# A helical minibinder against MraZ

An exposed leucine sits amid the glutamates of a helix in MraZ, a transcriptional regulator from Chromatiales. This helix and the neighbouring strands and loops form the site for an 86-residue minibinder.

Target sequence: MFRGVHNLSLDGKGRMAIPSRYRERLHDECGGRMVLTINPDEPCLWLYPLNEWEPIEAQLTQLPRSDRFGQQLKRRLMRYASDCQLDGSGRILLPPMLREFGELEKSMVLFGVSNKFEIWSEAHWLESEAVMEQGEIDESQATEASLKLVL

Starting binder: GLSASEREYQRRRRKAFLLTPAFKRLLKLTLRYLSQIRDGEMGEPGAMTEEEFLRRFREISKDFTPDDMETFMQVMRQYHGWRASQ

All structures here are models, and every effect on binding is computed from them, not measured.

The leucine is the target's Leu126, and Ala123, Ala130 and Val131 extend its nonpolar surface. Binder helix 1 lies near Val131 and Gln134, helix 2 runs from Glu127 toward Lys106, and helix 4 reaches from Glu133 to the strand carrying Asn7. Each variant is compared with the baseline, the best design so far. Edits always refer to the binder.

Variant 1. L19F in helix 1 and R83N in helix 4 give a poorer predicted binder. Phe19 rests against the target's Val131 as leucine did, but the short, neutral Asn83 gives up the salt bridge to Glu122 and only grazes that residue and Asn7. Binder Trp82 gains a hydrogen bond to Asn7, while Leu31 loses its packing with Glu122, and Tyr79 and Gln78 lose hydrogen bonds to Glu122 and Glu133. Loosening around Glu122 is a plausible cause, though the phenylalanine may contribute.

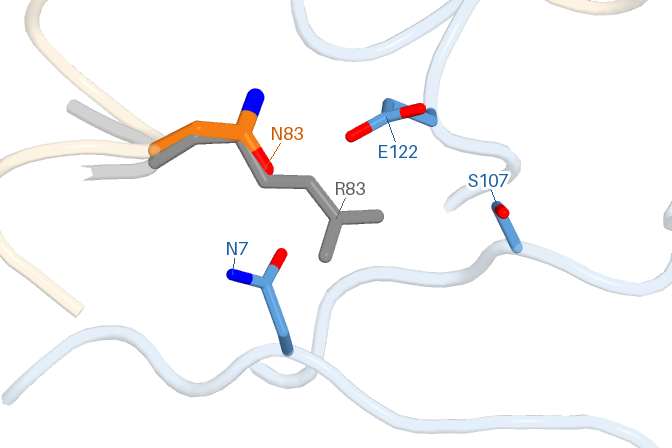
R83N beside target Asn7, Ser107 and Glu122, with the old side chain gray, the new one orange and target residues blue. Here and below, any dashes link polar atoms that lie close in one sampled model; the description keeps to bonds found in a majority of the models.

Variant 2. With R11K in helix 1 and D39E in helix 2, the prediction is essentially unchanged. Lys11 keeps the salt bridge to target Glu136 without arginine's packing. Glu39 lies against target Lys106 but lacks aspartate's salt bridge, and binder Arg14 loses its hydrogen bond to Gln134. These polar links appear to have some slack when the charges are preserved.

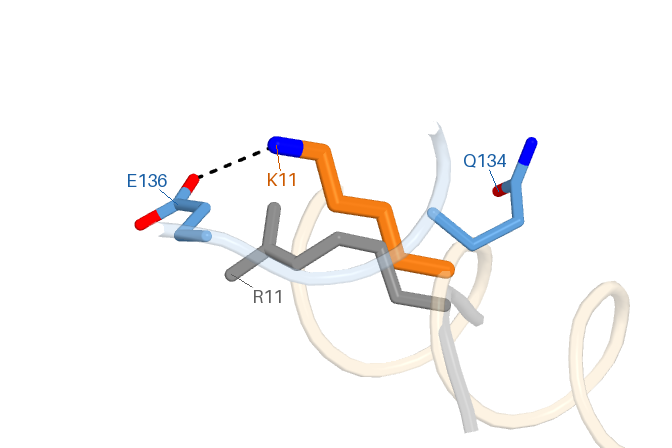
R11K with target Gln134 and Glu136.

Variant 3. R14L in helix 1 and D39G in helix 2 rank far worse. Leu14 still touches target Gln134 but cannot hydrogen-bond to it, and Gly39 has no carboxylate for Lys106. Similar bonds lapsed harmlessly in variant 2, so the cost may lie in removing the charges altogether, or in glycine destabilizing the helix.

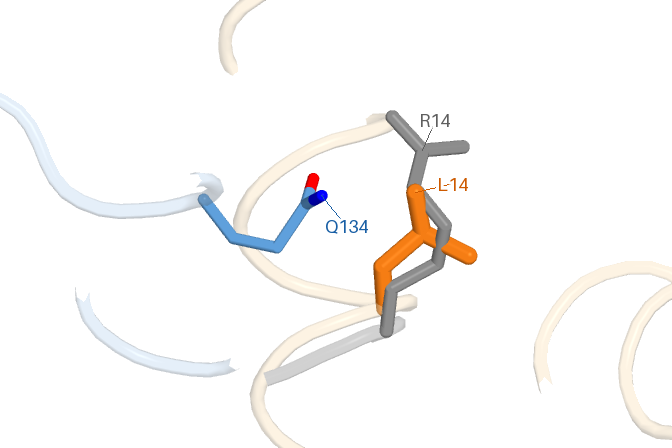
R14L with target Gln134.

Variant 4. R14H in helix 1, paired with R38S in helix 2, is predicted to weaken binding greatly. His14 keeps the packing against target Gln134 but not the hydrogen bond. Ser38 seems too short to reach Ser107 as arginine did, and binder Tyr79 loses its hydrogen bond to Glu122. Polar contacts go at both ends of the site, so neither edit can be singled out.

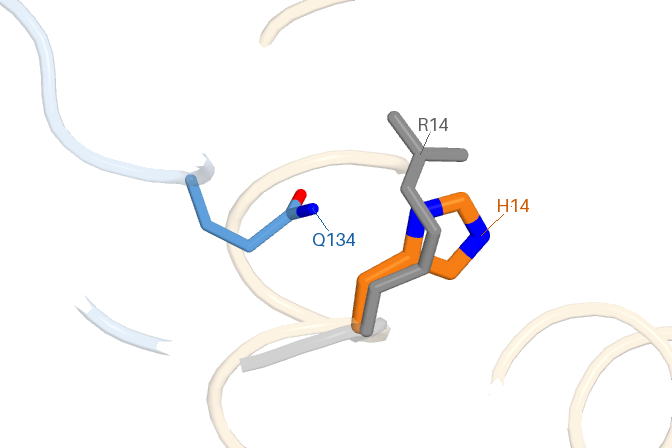
R14H with target Gln134.

Variant 5. K15Y in helix 1 and T20I in the following loop come out far behind in the prediction. The model finds no reliable placement for this binder. Lys15 lay along target Val131 and Gln134, where a rigid ring may fit less easily than a flexible chain. Thr20 had no lasting contact with MraZ, so any effect of isoleucine is probably on the binder's own shape.

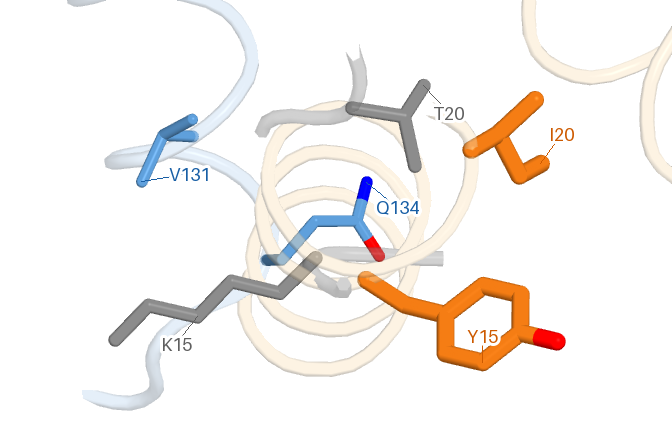
K15Y and T20I, laid onto the baseline pose, with target Val131 and Gln134.

Variant 6. The combination of L19V in helix 1 and L27A in helix 2 ranks much worse. Its bound position is uncertain. In the baseline, Leu19 covers target Val131, and Leu27 covers Ala123 and Leu126. Both replacements are smaller and probably leave this nonpolar surface poorly filled.

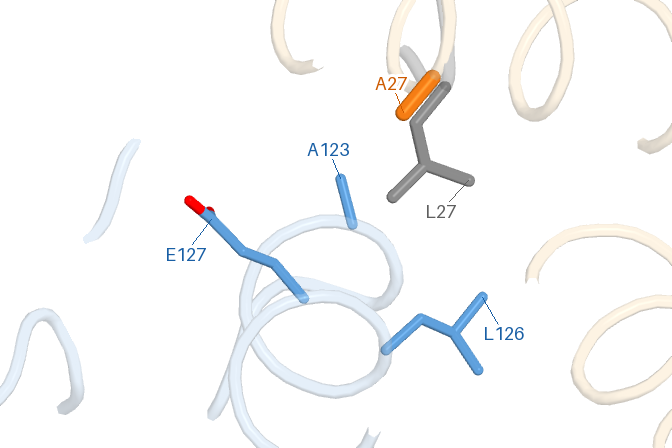
L27A, overlaid on the baseline pose, with target Ala123, Leu126 and Glu127.

Variant 7. F23M and L31N, both in helix 2, make a much poorer predicted binder. No dependable complex emerges. Phe23 only brushed target Glu127, whereas Leu31 nestled against Glu122, Ala123 and Leu126. A polar amide is likely a poor match for that largely hydrophobic spot, although losing the phenylalanine could also disturb the binder's fold.

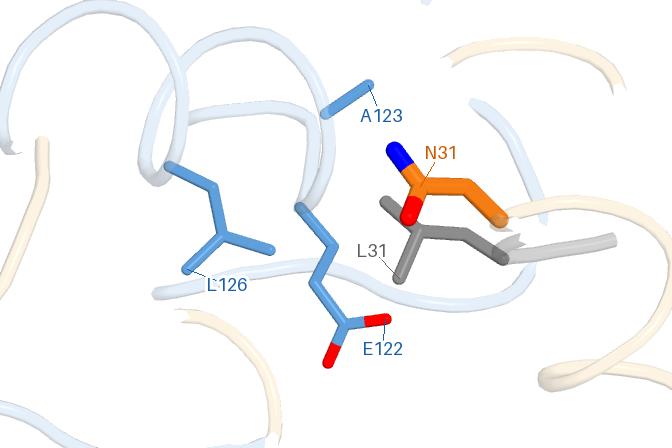
L31N, placed on the baseline pose, with target Glu122, Ala123 and Leu126.

Variant 8. L19F in helix 1, now with K28V in helix 2, falls far behind in the prediction. Phe19 again meets target Val131. Val28 forfeits the salt bridge to Glu103 and only skims Glu105 and Ala123. Binder Lys24 gives up its packing with Glu127 and engages Glu103 and His124. Losing a positive charge beside an acidic loop is a reasonable explanation, but L19F is never tested alone.

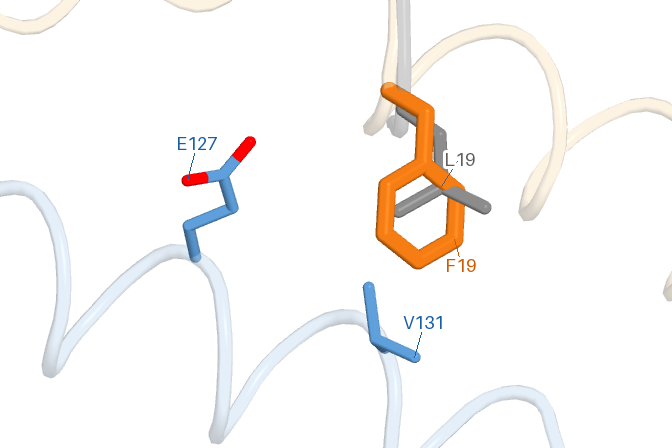
L19F with target Glu127 and Val131.

Variant 9. K28R and D39K, both in helix 2, are predicted to weaken binding. Arg28 keeps the link to target Glu103 and adds a salt bridge to Glu127, a hydrogen bond to His124 and packing with Ala123. Lys39, however, puts a positive charge beside target Lys106, where aspartate attracted it. Binder Leu27, Leu31 and Arg38 also lose contacts with Ala123, Glu122 and Ser107, respectively. Repulsion, or a shift of the helix, seems to outweigh the new bonds.

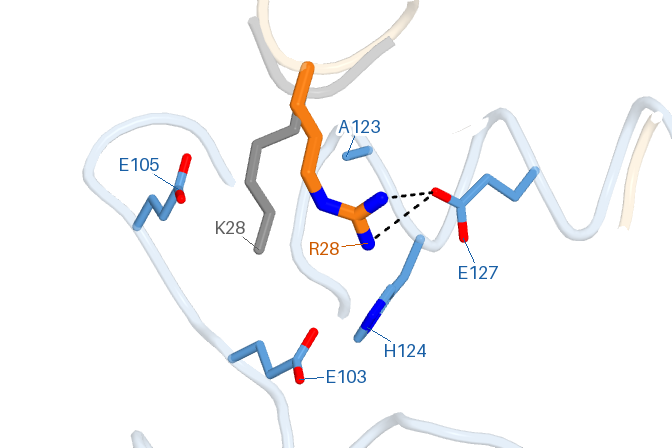
K28R with target Glu103, Glu105, Ala123, His124 and Glu127.

Variant 10. R32T in helix 2 and Y79W in helix 4 rank about level with the baseline. Thr32 lets go of target Glu105, but binder Lys28 switches to it from Glu103, which may compensate. Trp79 reproduces tyrosine's packing against Glu122 and Leu126 and its hydrogen bond to Glu122, suggesting room for a larger aromatic ring.

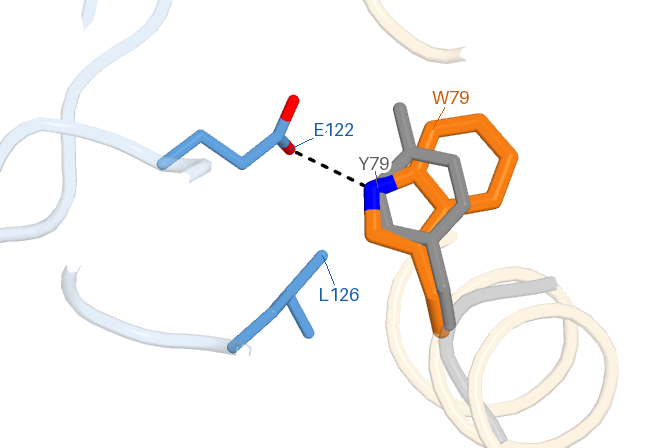
Y79W with target Glu122 and Leu126.

Variant 11. R14N in helix 1 and Q78R in helix 4 are predicted to strengthen binding. Unlike leucine and histidine, Asn14 preserves both the packing and the hydrogen bond with target Gln134, so this contact needs no positive charge. Arg78 replaces glutamine's hydrogen bond to Glu133 with a salt bridge and added packing. That charge pairing is the likelier source of the gain, though the edits are not separated. Both enter the baseline.

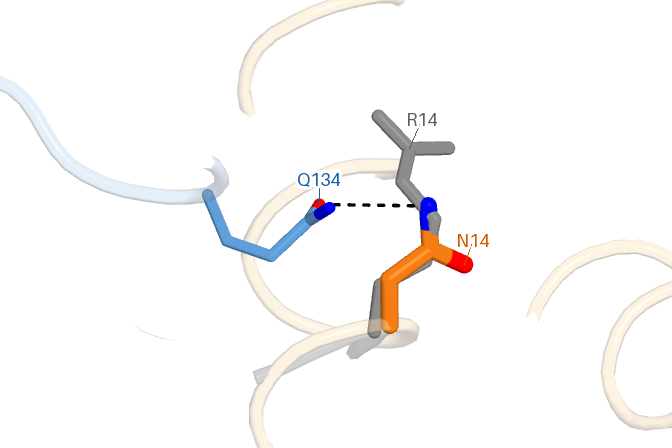
R14N with target Gln134.

Variant 12. S35Q in helix 2 and W82M in helix 4 come out ahead in the prediction. Ser35 hardly reached the target, while the longer Gln35 lies along Lys106 and hydrogen-bonds to Ser107. Trp82 leaned on target Val5, Asn7 and Val109; Met82 keeps Val109, adds Glu122 and forms a backbone hydrogen bond with Asn7. Binder Arg78 now also reaches Leu126 and Glu129, and Arg83 bonds to Ser107, although Tyr79 loses its hydrogen bond to Glu122. The flexible methionine may let helix 4 settle more closely. Both edits are carried forward.

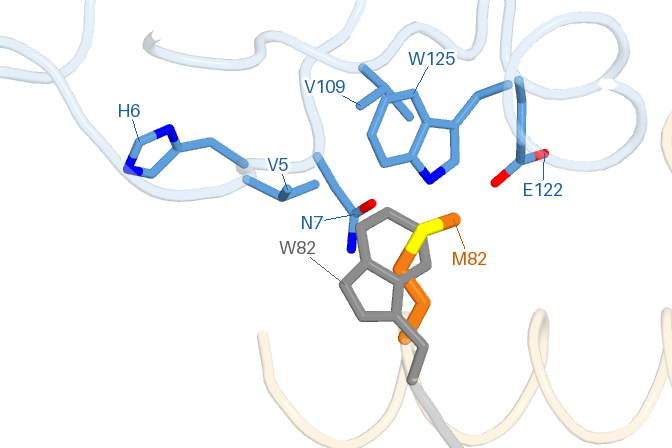
W82M with target Val5, His6, Asn7, Val109, Glu122 and Trp125.

Variant 13. Q36H in helix 2 and M48P in a loop make little difference to the ranking. Neither position holds a contact with MraZ before or after, which fits the neutral result, and the baseline stays.

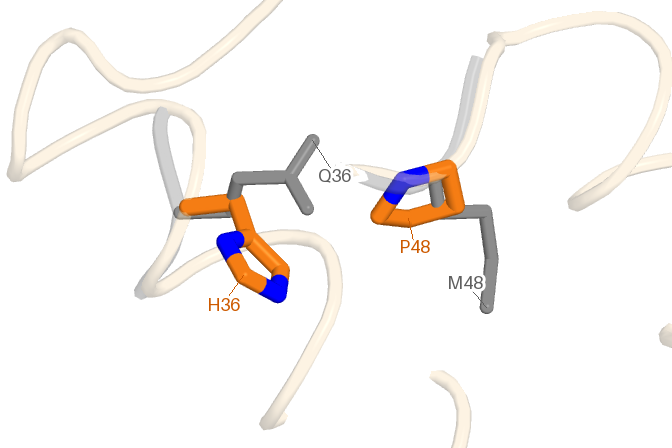
Q36H and M48P, with no target residue near enough to draw.

Variant 14. For L31F in helix 2 with R78D in helix 4, predicted binding is far weaker. The model cannot dock the binder with confidence. Phenylalanine may crowd the space that Leu31 filled beside target Glu122, Ala123 and Leu126. Aspartate would face Glu129 and Glu133 with a like charge where Arg78 formed salt bridges. Either change could be enough.

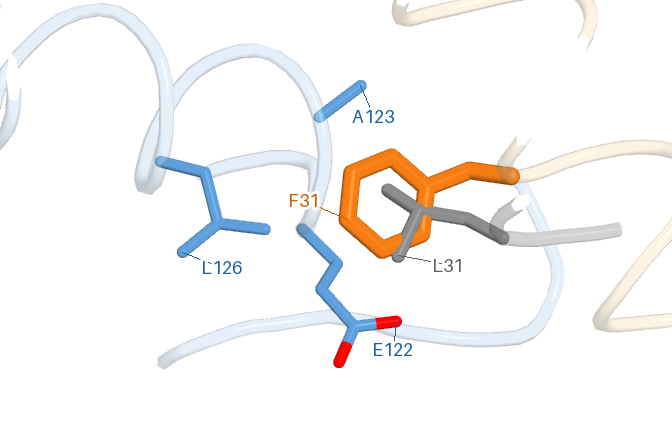
L31F with target Glu122, Ala123 and Leu126.

Variant 15. S5G and R7E, early in helix 1, leave the prediction about where it was. Old and new side chains alike stay clear of the target, which probably explains why even a charge reversal is tolerated. Neither edit is kept.

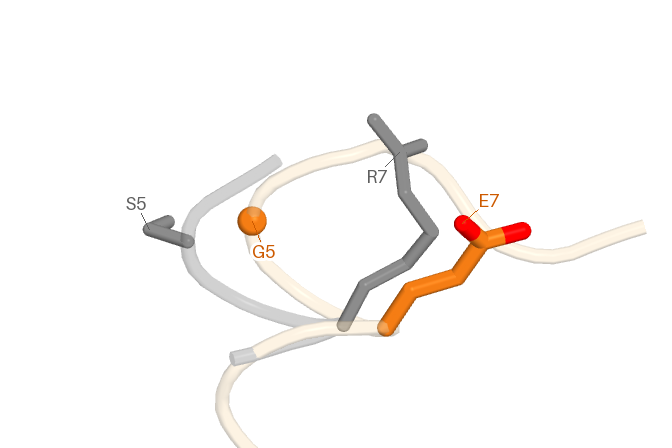
S5G and R7E, with no target residue within drawing range.

Variant 16. F23Y and L27F in helix 2 rank far worse. The binding arrangement becomes uncertain. Tyrosine adds a hydroxyl to a ring that scarcely met target Glu127, and phenylalanine adds bulk where Leu27 fitted against Ala123 and Leu126. Together with variant 6, this suggests that position 27 suits a leucine-sized group, though both variants carry a second edit.

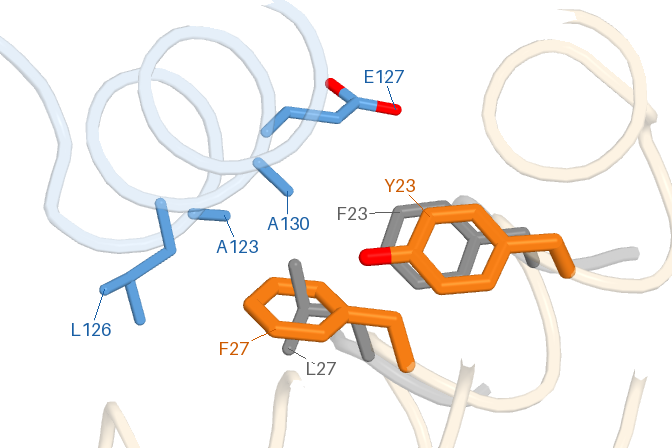
L27F and F23Y with target Ala123, Leu126, Glu127 and Ala130.

Variant 17. K28Y in helix 2 and Y79F in helix 4 yield a far poorer predicted binder. No convincing docked structure is found. Tyrosine cannot replace the salt bridge from Lys28 to target Glu103. Phe79 lacks only a hydroxyl that no longer bonds to Glu122 in the baseline, so suspicion falls mainly on position 28, echoing variant 8.

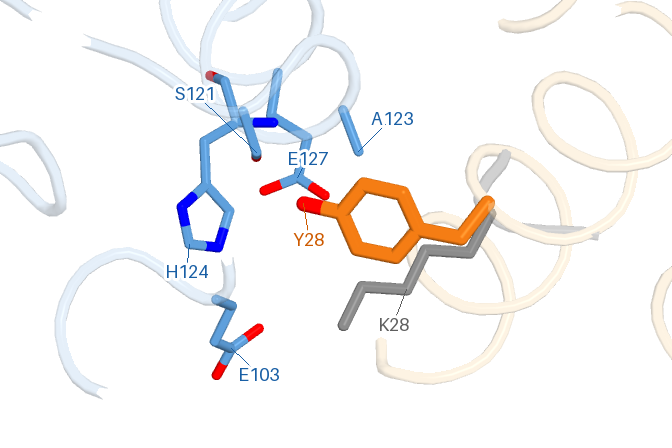
K28Y, overlaid on the baseline pose, with target Glu103, Ser121, Ala123, His124 and Glu127.

Variant 18. F23D in helix 2 and R83K in helix 4 are predicted to weaken binding sharply. The model gives no trustworthy orientation. Asp23 replaces a hydrophobic ring with a negative charge near target Glu127. Lys83 keeps its charge but may not span Ser107 and Glu122 as arginine does. Every variant altering Phe23 fares badly, which hints at a structural role that its slight target contact does not reveal.

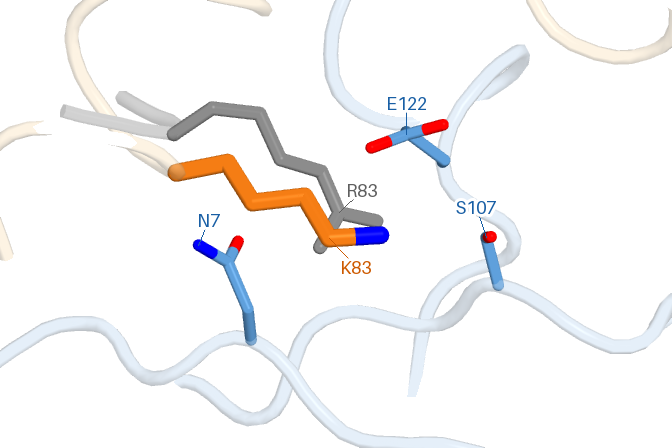
R83K, laid onto the baseline pose, with target Asn7, Ser107 and Glu122.

The best design overall is variant 12, which carries R14N, S35Q, Q78R and W82M. It ranks better than the start, and its interface is modelled with confidence.

Final binder: GLSASEREYQRRRNKAFLLTPAFKRLLKLTLRYLQQIRDGEMGEPGAMTEEEFLRRFREISKDFTPDDMETFMQVMRRYHGMRASQ

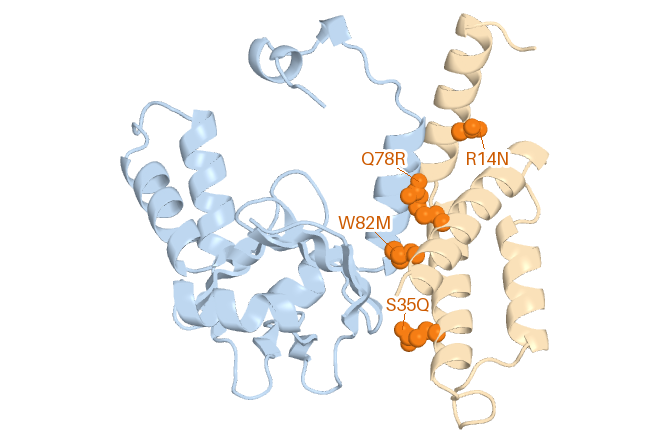
The final complex, with the target pale blue, the binder pale orange and the side chains that differ from the start as orange spheres.

The predictions favor a closely fitted nonpolar centre with matched charges around it, although paired edits leave each position's share uncertain. At the centre, they favor binder Leu27 and Leu31 over target Ala123 and Leu126, with tyrosine or tryptophan at 79. Leu18 and the chain of Lys15 cover the Val131 end, and Phe23 is best retained.

Around this centre, they favor positive binder residues facing the target's glutamates: Arg78 for Glu129 and Glu133, Arg83 for Glu122, Lys28 for Glu103, and arginine or lysine at 11 for Glu136. Target Lys106 calls instead for an acid at 39. Asn14 suits Gln134, Gln35 and Arg38 reach Ser107, and Met82 fits beside Val109. The predictions argue against shrinking, enlarging or adding polarity to the central leucines, against removing the charge at 28, and against setting like charges opposite each other at 39 or 78.